# Shaping an antibody against a JAB domain-containing protein

The starting design is an antibody Fv that rests its heavy-chain loops on a JAB domain-containing protein from Burkholderiales.

Target: MKSLEFGVGLWSALMGDLHHRGQGRRESGAFLLGRVTDTAKVVYDWLTYDELDPQSLKYPIVRLDSSAFAHLWEGCATRQLEVVADIHTHPHGPAQSRSDRAYPMIALTGHIALIAPNFARGPVMPKDISFNVYQGEGRWHSYYRSDAAALIKIL

Starting design: VH: EVQLVESGGGLVQPGGSLRLSCAASGFTIGNYMMNWVRQAPGKGLEWVANISFFGKVKYYVDSVRGRFTISRDNAKNSLYLQMNSLRAEDTAVYYCAREPVIPNFSGFGTLDYWGQGTLVTVSS VL: DIQMTQSPSTLSASVGDRVTITCRASQSINDNLAWYQQKPRKAPKLLIYKASILQSGVPSRFSGSGSGTEFTLTISSLQPDDFATYYCQQAYSVRLTFGGGTKVEIK

Modelled complex:
Amino acid sequence: MKSLEFGVGLWSALMGDLHHRGQGRRESGAFLLGRVTDTAKVVYDWLTYDELDPQSLKYPIVRLDSSAFAHLWEGCATRQLEVVADIHTHPHGPAQSRSDRAYPMIALTGHIALIAPNFARGPVMPKDISFNVYQGEGRWHSYYRSDAAALIKIL
Amino acid sequence: EVQLVESGGGLVQPGGSLRLSCAASGFTIGNYMMNWVRQAPGKGLEWVANISFFGKVKYYVDSVRGRFTISRDNAKNSLYLQMNSLRAEDTAVYYCAREPVIPNFSGFGTLDYWGQGTLVTVSS
Amino acid sequence: DIQMTQSPSTLSASVGDRVTITCRASQSINDNLAWYQQKPRKAPKLLIYKASILQSGVPSRFSGSGSGTEFTLTISSLQPDDFATYYCQQAYSVRLTFGGGTKVEIK
């Protein structure tokens, strides 16, 4: 399992961005963009769900249409980036909901989905999130607390 | 034709502020990471700041961190550097530089086009 | 940060000479090295990236070699247009650093 890496200050900036977009009262999310090395998945940038679809934060369940995904994939291809994870926020705890498990944003084995608690209202540290790895066929392996923190390296 | 044109330089007293702009033409700035590089009179090149494609990720040389803010407006095809609390040692020509995506290159960091620079002089 | 050490700082040469400039990194940067040419009062111009790949439009008399910590820029037969200052730059870290420069002067 490769760890997810954030350069100095990126984790705090991501939490701040997600909180701002959620306005402290609604869920928000983003695709984390980067490159995969021999040892890690390195985050270089992100695109938020509302940047891809301005209506995406309107409802409790985030759904992006094929046009939004086409923009995501084209943006990645043009810039030679990959989606290395996604992240979204919850009102309270970081565990995946039933809907989160049933409808992954990206349904590929090994895909990483992070969930930040408390609408990403700071401070949120890696030990406070869930780190969820898709296993295919609706199955997930989930890490919490120190196990989640061990998979997220802040440089 | 690819062009980068810096503006906003000038003479300013220590502790003052300036905002540099860089207007891009002949290409879409949003497809590139962007950098500011400076050169003090008679000295070598010093990297100042970098900004990611969508503006979310920013890095700074230690001597300017907390004083300078790099930003971009992809819709206006422009890059900016807000410089606060200026010091005499910030006196330099400031270059805007484009960082292309290079296939199979493990790092970014090659600067393929540079503007002609704008002079910032910080003096009493 | 990764320190880049360039040598020599100044070099005198005649048209037609073979010129070699060296650059050393404080840690391995694999092949993540670029070379730039700068003429007085002008912006730098990219010559070589990834240690050895010529940028489009750069004359073939320029070549680069090396990996790890030791790199060279070679001009096989110096031309009048080549009198300039040359900088190496590591592209391994997002926090870019440049060598101190090598001024190539007419002998």

Numbering runs sequentially along each chain. Heavy-chain CDR-H2 lies against the target strand from Tyr44 to Leu47. CDR-H1 meets a target helix at Thr78 and Arg79, while CDR-H3 reaches target Arg35, Tyr44, Arg79 and Gln80. No light-chain residue makes steady contact. Every structure here, and every gain, loss or tie in binding, is computed rather than measured.

## Design 1: F53I/V57L/I102H/P103T

Heavy-chain Phe53 lies against target Arg79 and Leu81, its backbone hydrogen-bonded to Asp45. Heavy-chain Val57 meets target Leu10, Tyr44 and Trp46, while heavy-chain Ile102 and Pro103 graze target Gln80.

Computed binding is much weaker. No reliable pose emerges, so lost aromatic packing is only one possible cause. The start remains the working design, the baseline kept until another beats it.

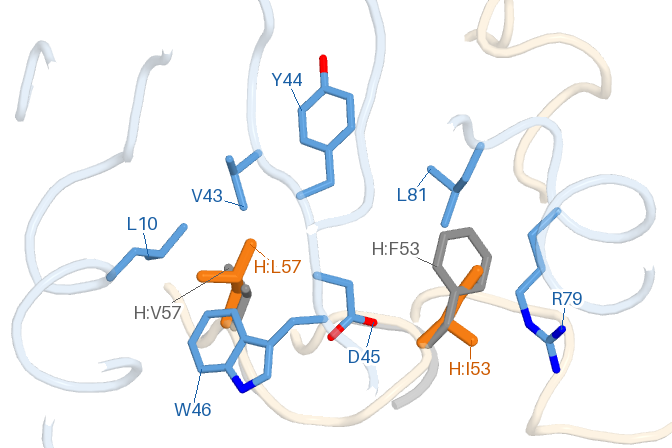
Heavy-chain V57L and F53I on the earlier pose (old side chains gray, new orange), with target residues including Trp46 and Arg79 in blue. Throughout, dashed lines are the polar contacts of just the one model drawn; the discussion ignores those that don't recur across predictions.

## Design 2: K56S/V57T/F105R/F108L

Heavy-chain Lys56 forms a salt bridge with target Glu51 and a hydrogen bond to the Trp46 backbone. Heavy-chain Val57 and Phe108 touch target Tyr44, and the heavy-chain Phe105 backbone bonds to target Arg35.

The set is predicted to be strongly affinity-reducing. Its placement is uncertain, but serine cannot form the salt bridge, and arginine may repel target Arg35.

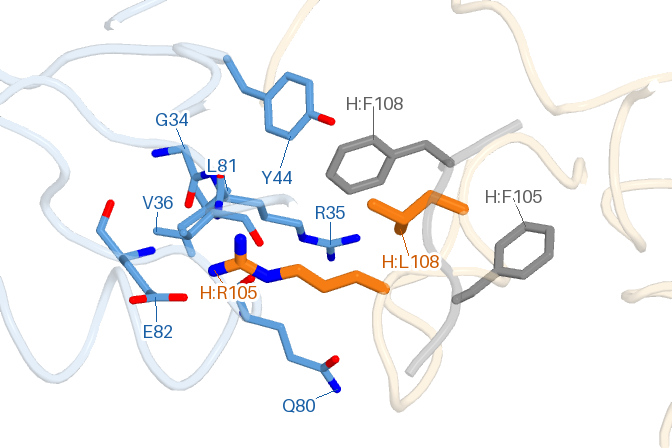
Heavy-chain F105R and F108L on the earlier pose, near target Arg35 and Tyr44.

## Design 3: F105L

Heavy-chain Phe105 holds target Arg35 through a backbone hydrogen bond.

Against the working design, modelled affinity stays near baseline, and the substitution is not kept. Leucine trades that bond for packing, while heavy-chain Tyr59 leaves target Leu10. The ring at position 105 seems dispensable.

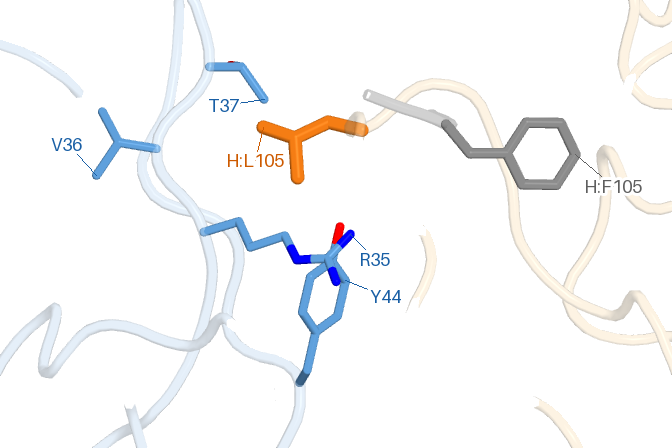
Heavy-chain F105L near target Arg35 and Tyr44, with the old binder laid onto the new pose.

## Design 4: G55N/I102G

Heavy-chain Gly55 and Ile102 only brush target Asp45 and Gln80, respectively.

This binder is expected to be looser than the working design. Both light contacts persist, but heavy-chain Phe105 loses its bond to target Arg35. Adding or removing glycine alters backbone freedom, which may shift neighbouring residues.

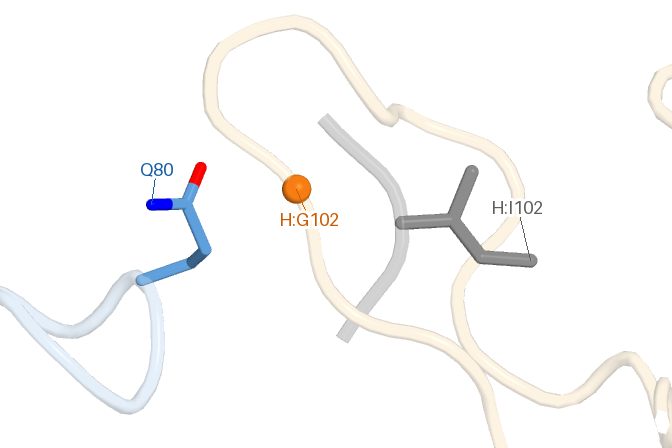
Heavy-chain I102G beside target Gln80.

## Design 5: F108P

Heavy-chain Phe108 rests against target Tyr44.

The proline variant is predicted to bind more weakly. It has no dependable pose; proline may restrict this version of the loop unfavorably.

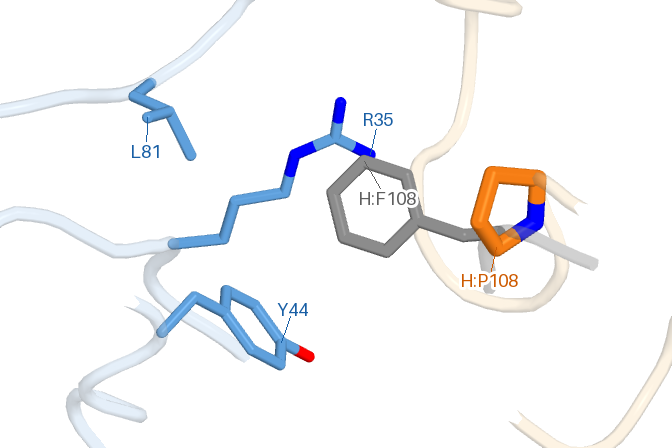
Heavy-chain F108P with target Arg35, Tyr44 and Leu81.

## Design 6: S52E/K56G/Y59H/F108L

Heavy-chain Ser52 hydrogen-bonds to target Asp45. Heavy-chain Lys56, Tyr59 and Phe108 engage target Glu51, Leu10 and Tyr44, respectively.

With these substitutions, modelled binding appears greatly diminished. The geometry is unresolved, but adding a carboxylate near target Asp45 while removing a lysine probably suits this acidic patch poorly.

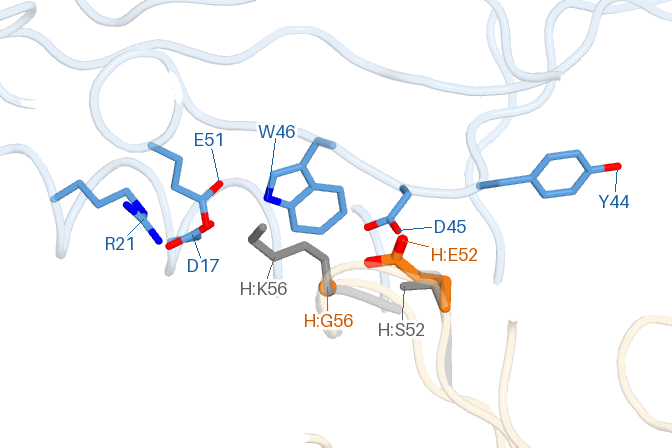
Heavy-chain K56G and S52E on the earlier pose, near target Asp45, Trp46 and Glu51.

## Design 7: V101F/N104D/F105L/F108P

Heavy-chain Val101 contacts target Arg79 and Gln80, and heavy-chain Asn104 skims the latter. Heavy-chain Phe105 and Phe108 engage target Arg35 and Tyr44, respectively.

The computation gives weaker binding. The new phenylalanine reaches target Arg35 and Leu81, but the other substituted residues make no lasting contact, suggesting that much of the loop disengages.

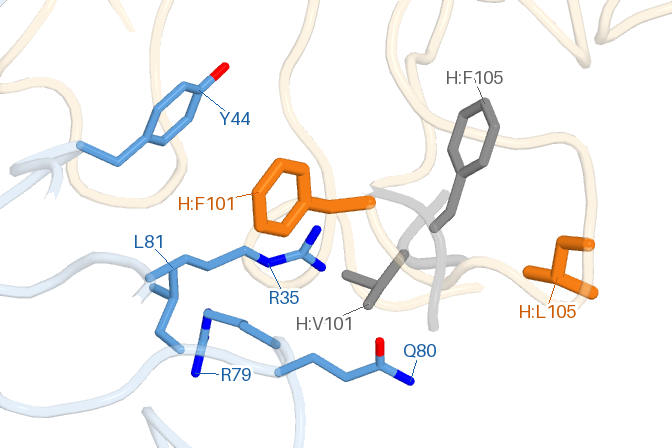
Heavy-chain V101F and F105L with target Arg35, Tyr44 and Leu81.

## Design 8: F53P/S106R

Heavy-chain Phe53 links target Asp45, Arg79 and Leu81, while heavy-chain Ser106 lightly touches target Arg35 and Tyr44.

The prediction marks this pair as sharply affinity-reducing, with no trustworthy pose. Proline lacks both an aromatic ring and a backbone amide hydrogen, and arginine brings like charge toward target Arg35. Either substitution could be responsible.

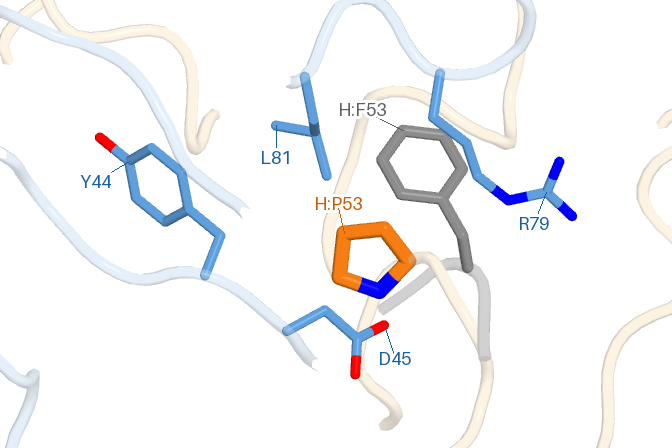
Heavy-chain F53P with target Asp45, Arg79 and Leu81.

## Design 9: M33F/V101F/F105L/G107K

Heavy-chain Met33 and Gly107 have no steady target partner. Heavy-chain Val101 sits against target Arg79 and Gln80, and heavy-chain Phe105 bonds to target Arg35.

Together the substitutions raise predicted affinity, and this becomes the working design. Heavy-chain Phe101 now covers target Arg35 and Gln80, while heavy-chain Phe33 and Leu105 graze target Tyr44 and Arg35, respectively. New hydrogen bonds join heavy-chain Tyr59 to the target Val8 backbone, and the heavy-chain Ser106 backbone to target Tyr44.

An aromatic ring suits arginine's flat, charged group. However, design 7 also contains V101F/F105L, so the accompanying substitutions evidently matter.

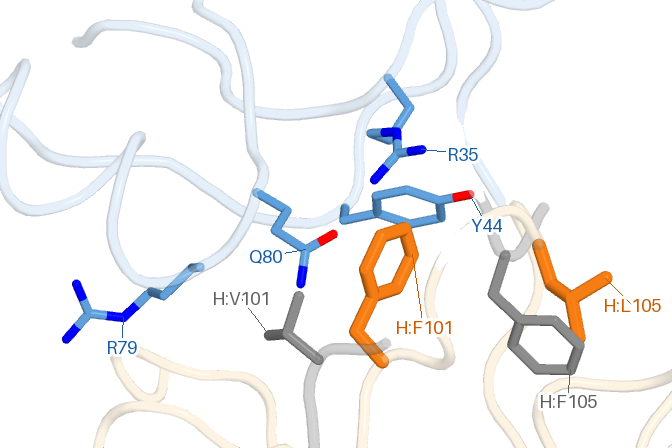
Heavy-chain V101F and F105L with target Arg35, Tyr44 and Gln80.

## Design 10: F108P

In the new working design, heavy-chain Phe108 still leans on target Tyr44.

This time the proline variant is predicted to bind more strongly, and it is carried forward. Proline keeps the contact, and heavy-chain Phe33 settles against the same tyrosine. Heavy-chain Phe101 gains target Leu81, and the heavy-chain Ile102 backbone bonds to target Arg35.

Compare design 5: one substitution gives opposite outcomes in different backgrounds. Proline's rigidity plausibly helps only when its neighbours support a compatible loop shape.

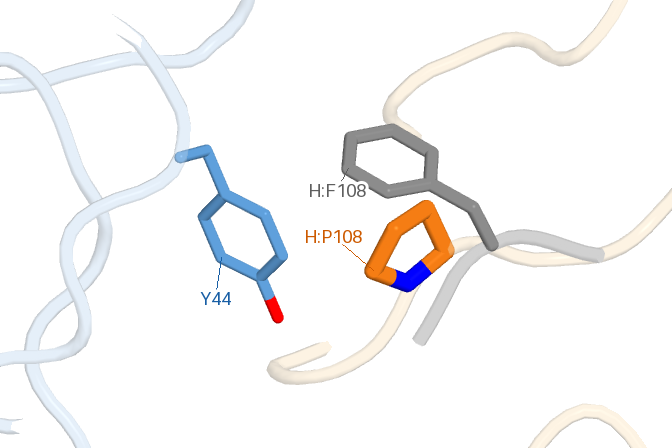
Heavy-chain F108P beside target Tyr44.

## Design 11: I29L

Heavy-chain Ile29, in CDR-H1, makes no persistent target contact.

With leucine there, modelled binding appears essentially unaffected, and the working design stands. Leucine also stays off the target, so this conservative swap probably changes little.

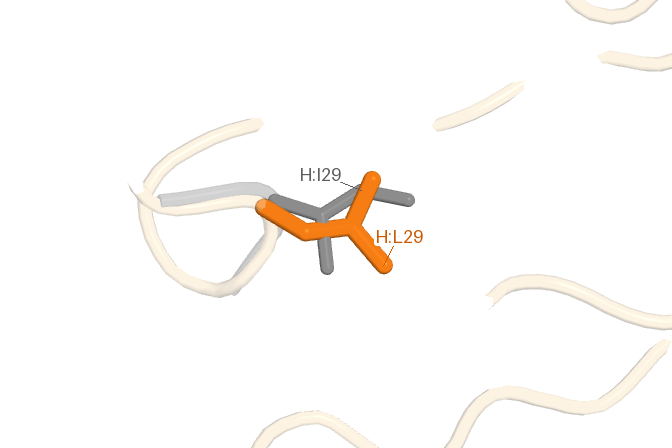
Heavy-chain I29L, with no target residue near enough to draw.

## Design 12: S52T/Y59S/F101L/L105A

Heavy-chain Ser52, Tyr59 and Leu105 hydrogen-bond to target Asp45, Val8 and Arg35, respectively. Heavy-chain Phe101 spans target Arg35, Tyr44, Gln80 and Leu81.

Computed binding is far weaker, and the set is dropped. Threonine preserves the bond to target Asp45, but the new serine loses contact, leucine misses target Gln80, and alanine only skims target Arg35. Heavy-chain Asn31 also loses its bond to target Arg79. The smaller side chains probably leave too much surface uncovered.

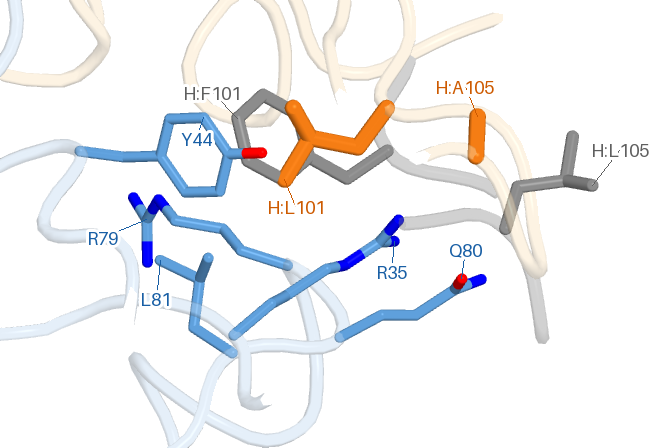
Heavy-chain F101L and L105A with target Arg35, Tyr44, Gln80 and Leu81.

## Design 13: G30P/P103V

The heavy-chain Gly30 backbone bonds to target Arg79, and heavy-chain Pro103 rests on target Gln80.

The pair is predicted to be severely affinity-reducing and is not kept. No clear pose results. Adding proline to one loop and removing it from another could distort either.

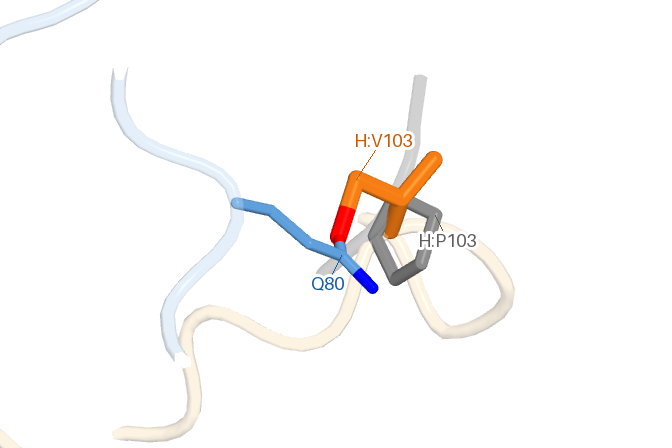
Heavy-chain P103V beside target Gln80.

## Design 14: E99D/I102T

Heavy-chain Glu99 has no stable target contact, while the heavy-chain Ile102 backbone bonds to target Arg35.

Relative to the working design, predicted affinity rises, and both substitutions are adopted. Aspartate stays off the target, and threonine retains the bond. Heavy-chain Phe101 adds a backbone bond to target Arg35 but gives up packing against Gln80 and Leu81, and heavy-chain Phe33 eases off target Tyr44. The loop may sit more favorably, though these mixed changes do not clearly explain the gain.

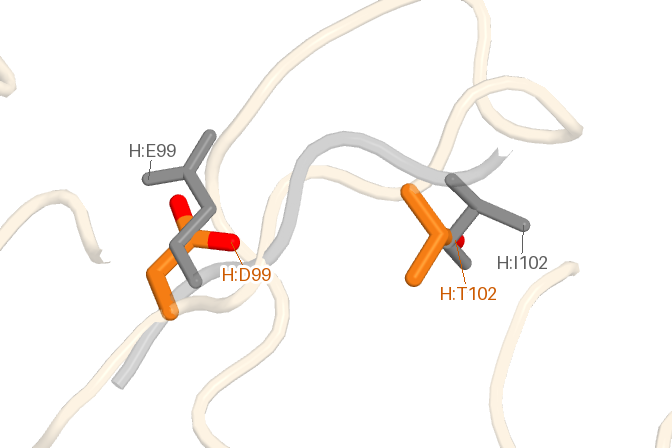
Heavy-chain I102T and E99D, with no target residue near enough to draw.

## Design 15: N31I/F33M/F101V/P108Y

Heavy-chain Asn31 hydrogen-bonds to target Arg79. Heavy-chain Phe101 contacts target Arg35 and Tyr44, and heavy-chain Phe33 and Pro108 brush that tyrosine.

This design is predicted to bind much more weakly and is set aside. Isoleucine replaces the hydrogen bond with packing against target Thr78 and Arg79. Valine keeps its predecessor's partners, tyrosine meets target Tyr44, and methionine makes no steady contact. The backbone bond to target Tyr44 moves from heavy-chain Ser106 to Lys107. A lost polar bond and a shifted loop may outweigh the added packing.

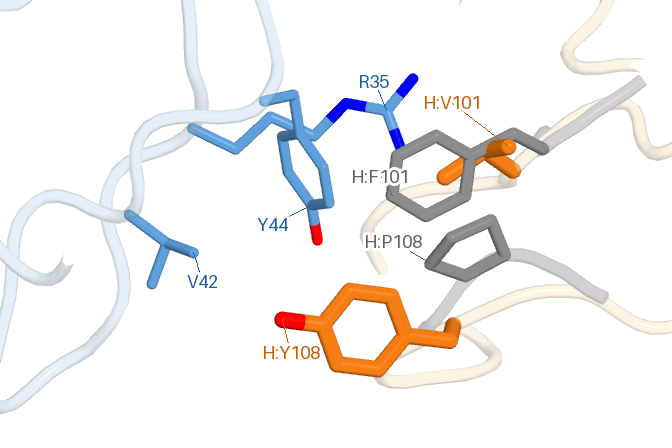
Heavy-chain F101V and P108Y with target Arg35, Val42 and Tyr44.

## What this target wants

Design 14 is the best overall, with far stronger predicted binding than the start. It carries heavy-chain M33F/E99D/V101F/I102T/F105L/G107K/F108P.

Final design: VH: EVQLVESGGGLVQPGGSLRLSCAASGFTIGNYFMNWVRQAPGKGLEWVANISFFGKVKYYVDSVRGRFTISRDNAKNSLYLQMNSLRAEDTAVYYCARDPFTPNLSKPGTLDYWGQGTLVTVSS VL: DIQMTQSPSTLSASVGDRVTITCRASQSINDNLAWYQQKPRKAPKLLIYKASILQSGVPSRFSGSGSGTEFTLTISSLQPDDFATYYCQQAYSVRLTFGGGTKVEIK

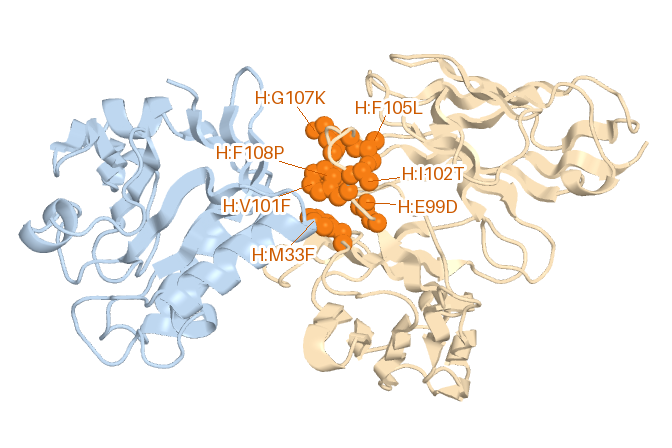
The final complex, with the target pale blue, the binder pale orange and side chains that differ from the start as orange spheres.

The predictions favor keeping heavy-chain CDR-H2 intact: small, polar Ser52, aromatic Phe53 and Phe54, positive Lys56, hydrophobic Val57 and long-reaching Tyr59. These hold the target's Asp45 strand, Glu51, Val8 and Leu10, while heavy-chain Gly30 and Asn31 bond to target Arg79. These positions are changed only in groups, or never in the case of heavy-chain Phe54, so their individual importance is inferred.

In heavy-chain CDR-H3, the predictions favor a loop that offers backbone hydrogen bonds to target Arg35 and Tyr44. The best combination has heavy-chain Asp99, aromatic Phe101 and Thr102, with Pro108 helping only in the remodelled background. Position 105 accepts phenylalanine or leucine.

They disfavor combinations that place like charges together, shrink the CDR-H2 aromatics, remove heavy-chain Lys56, or put proline at heavy-chain positions 30 or 53, where the backbone itself bonds to the target.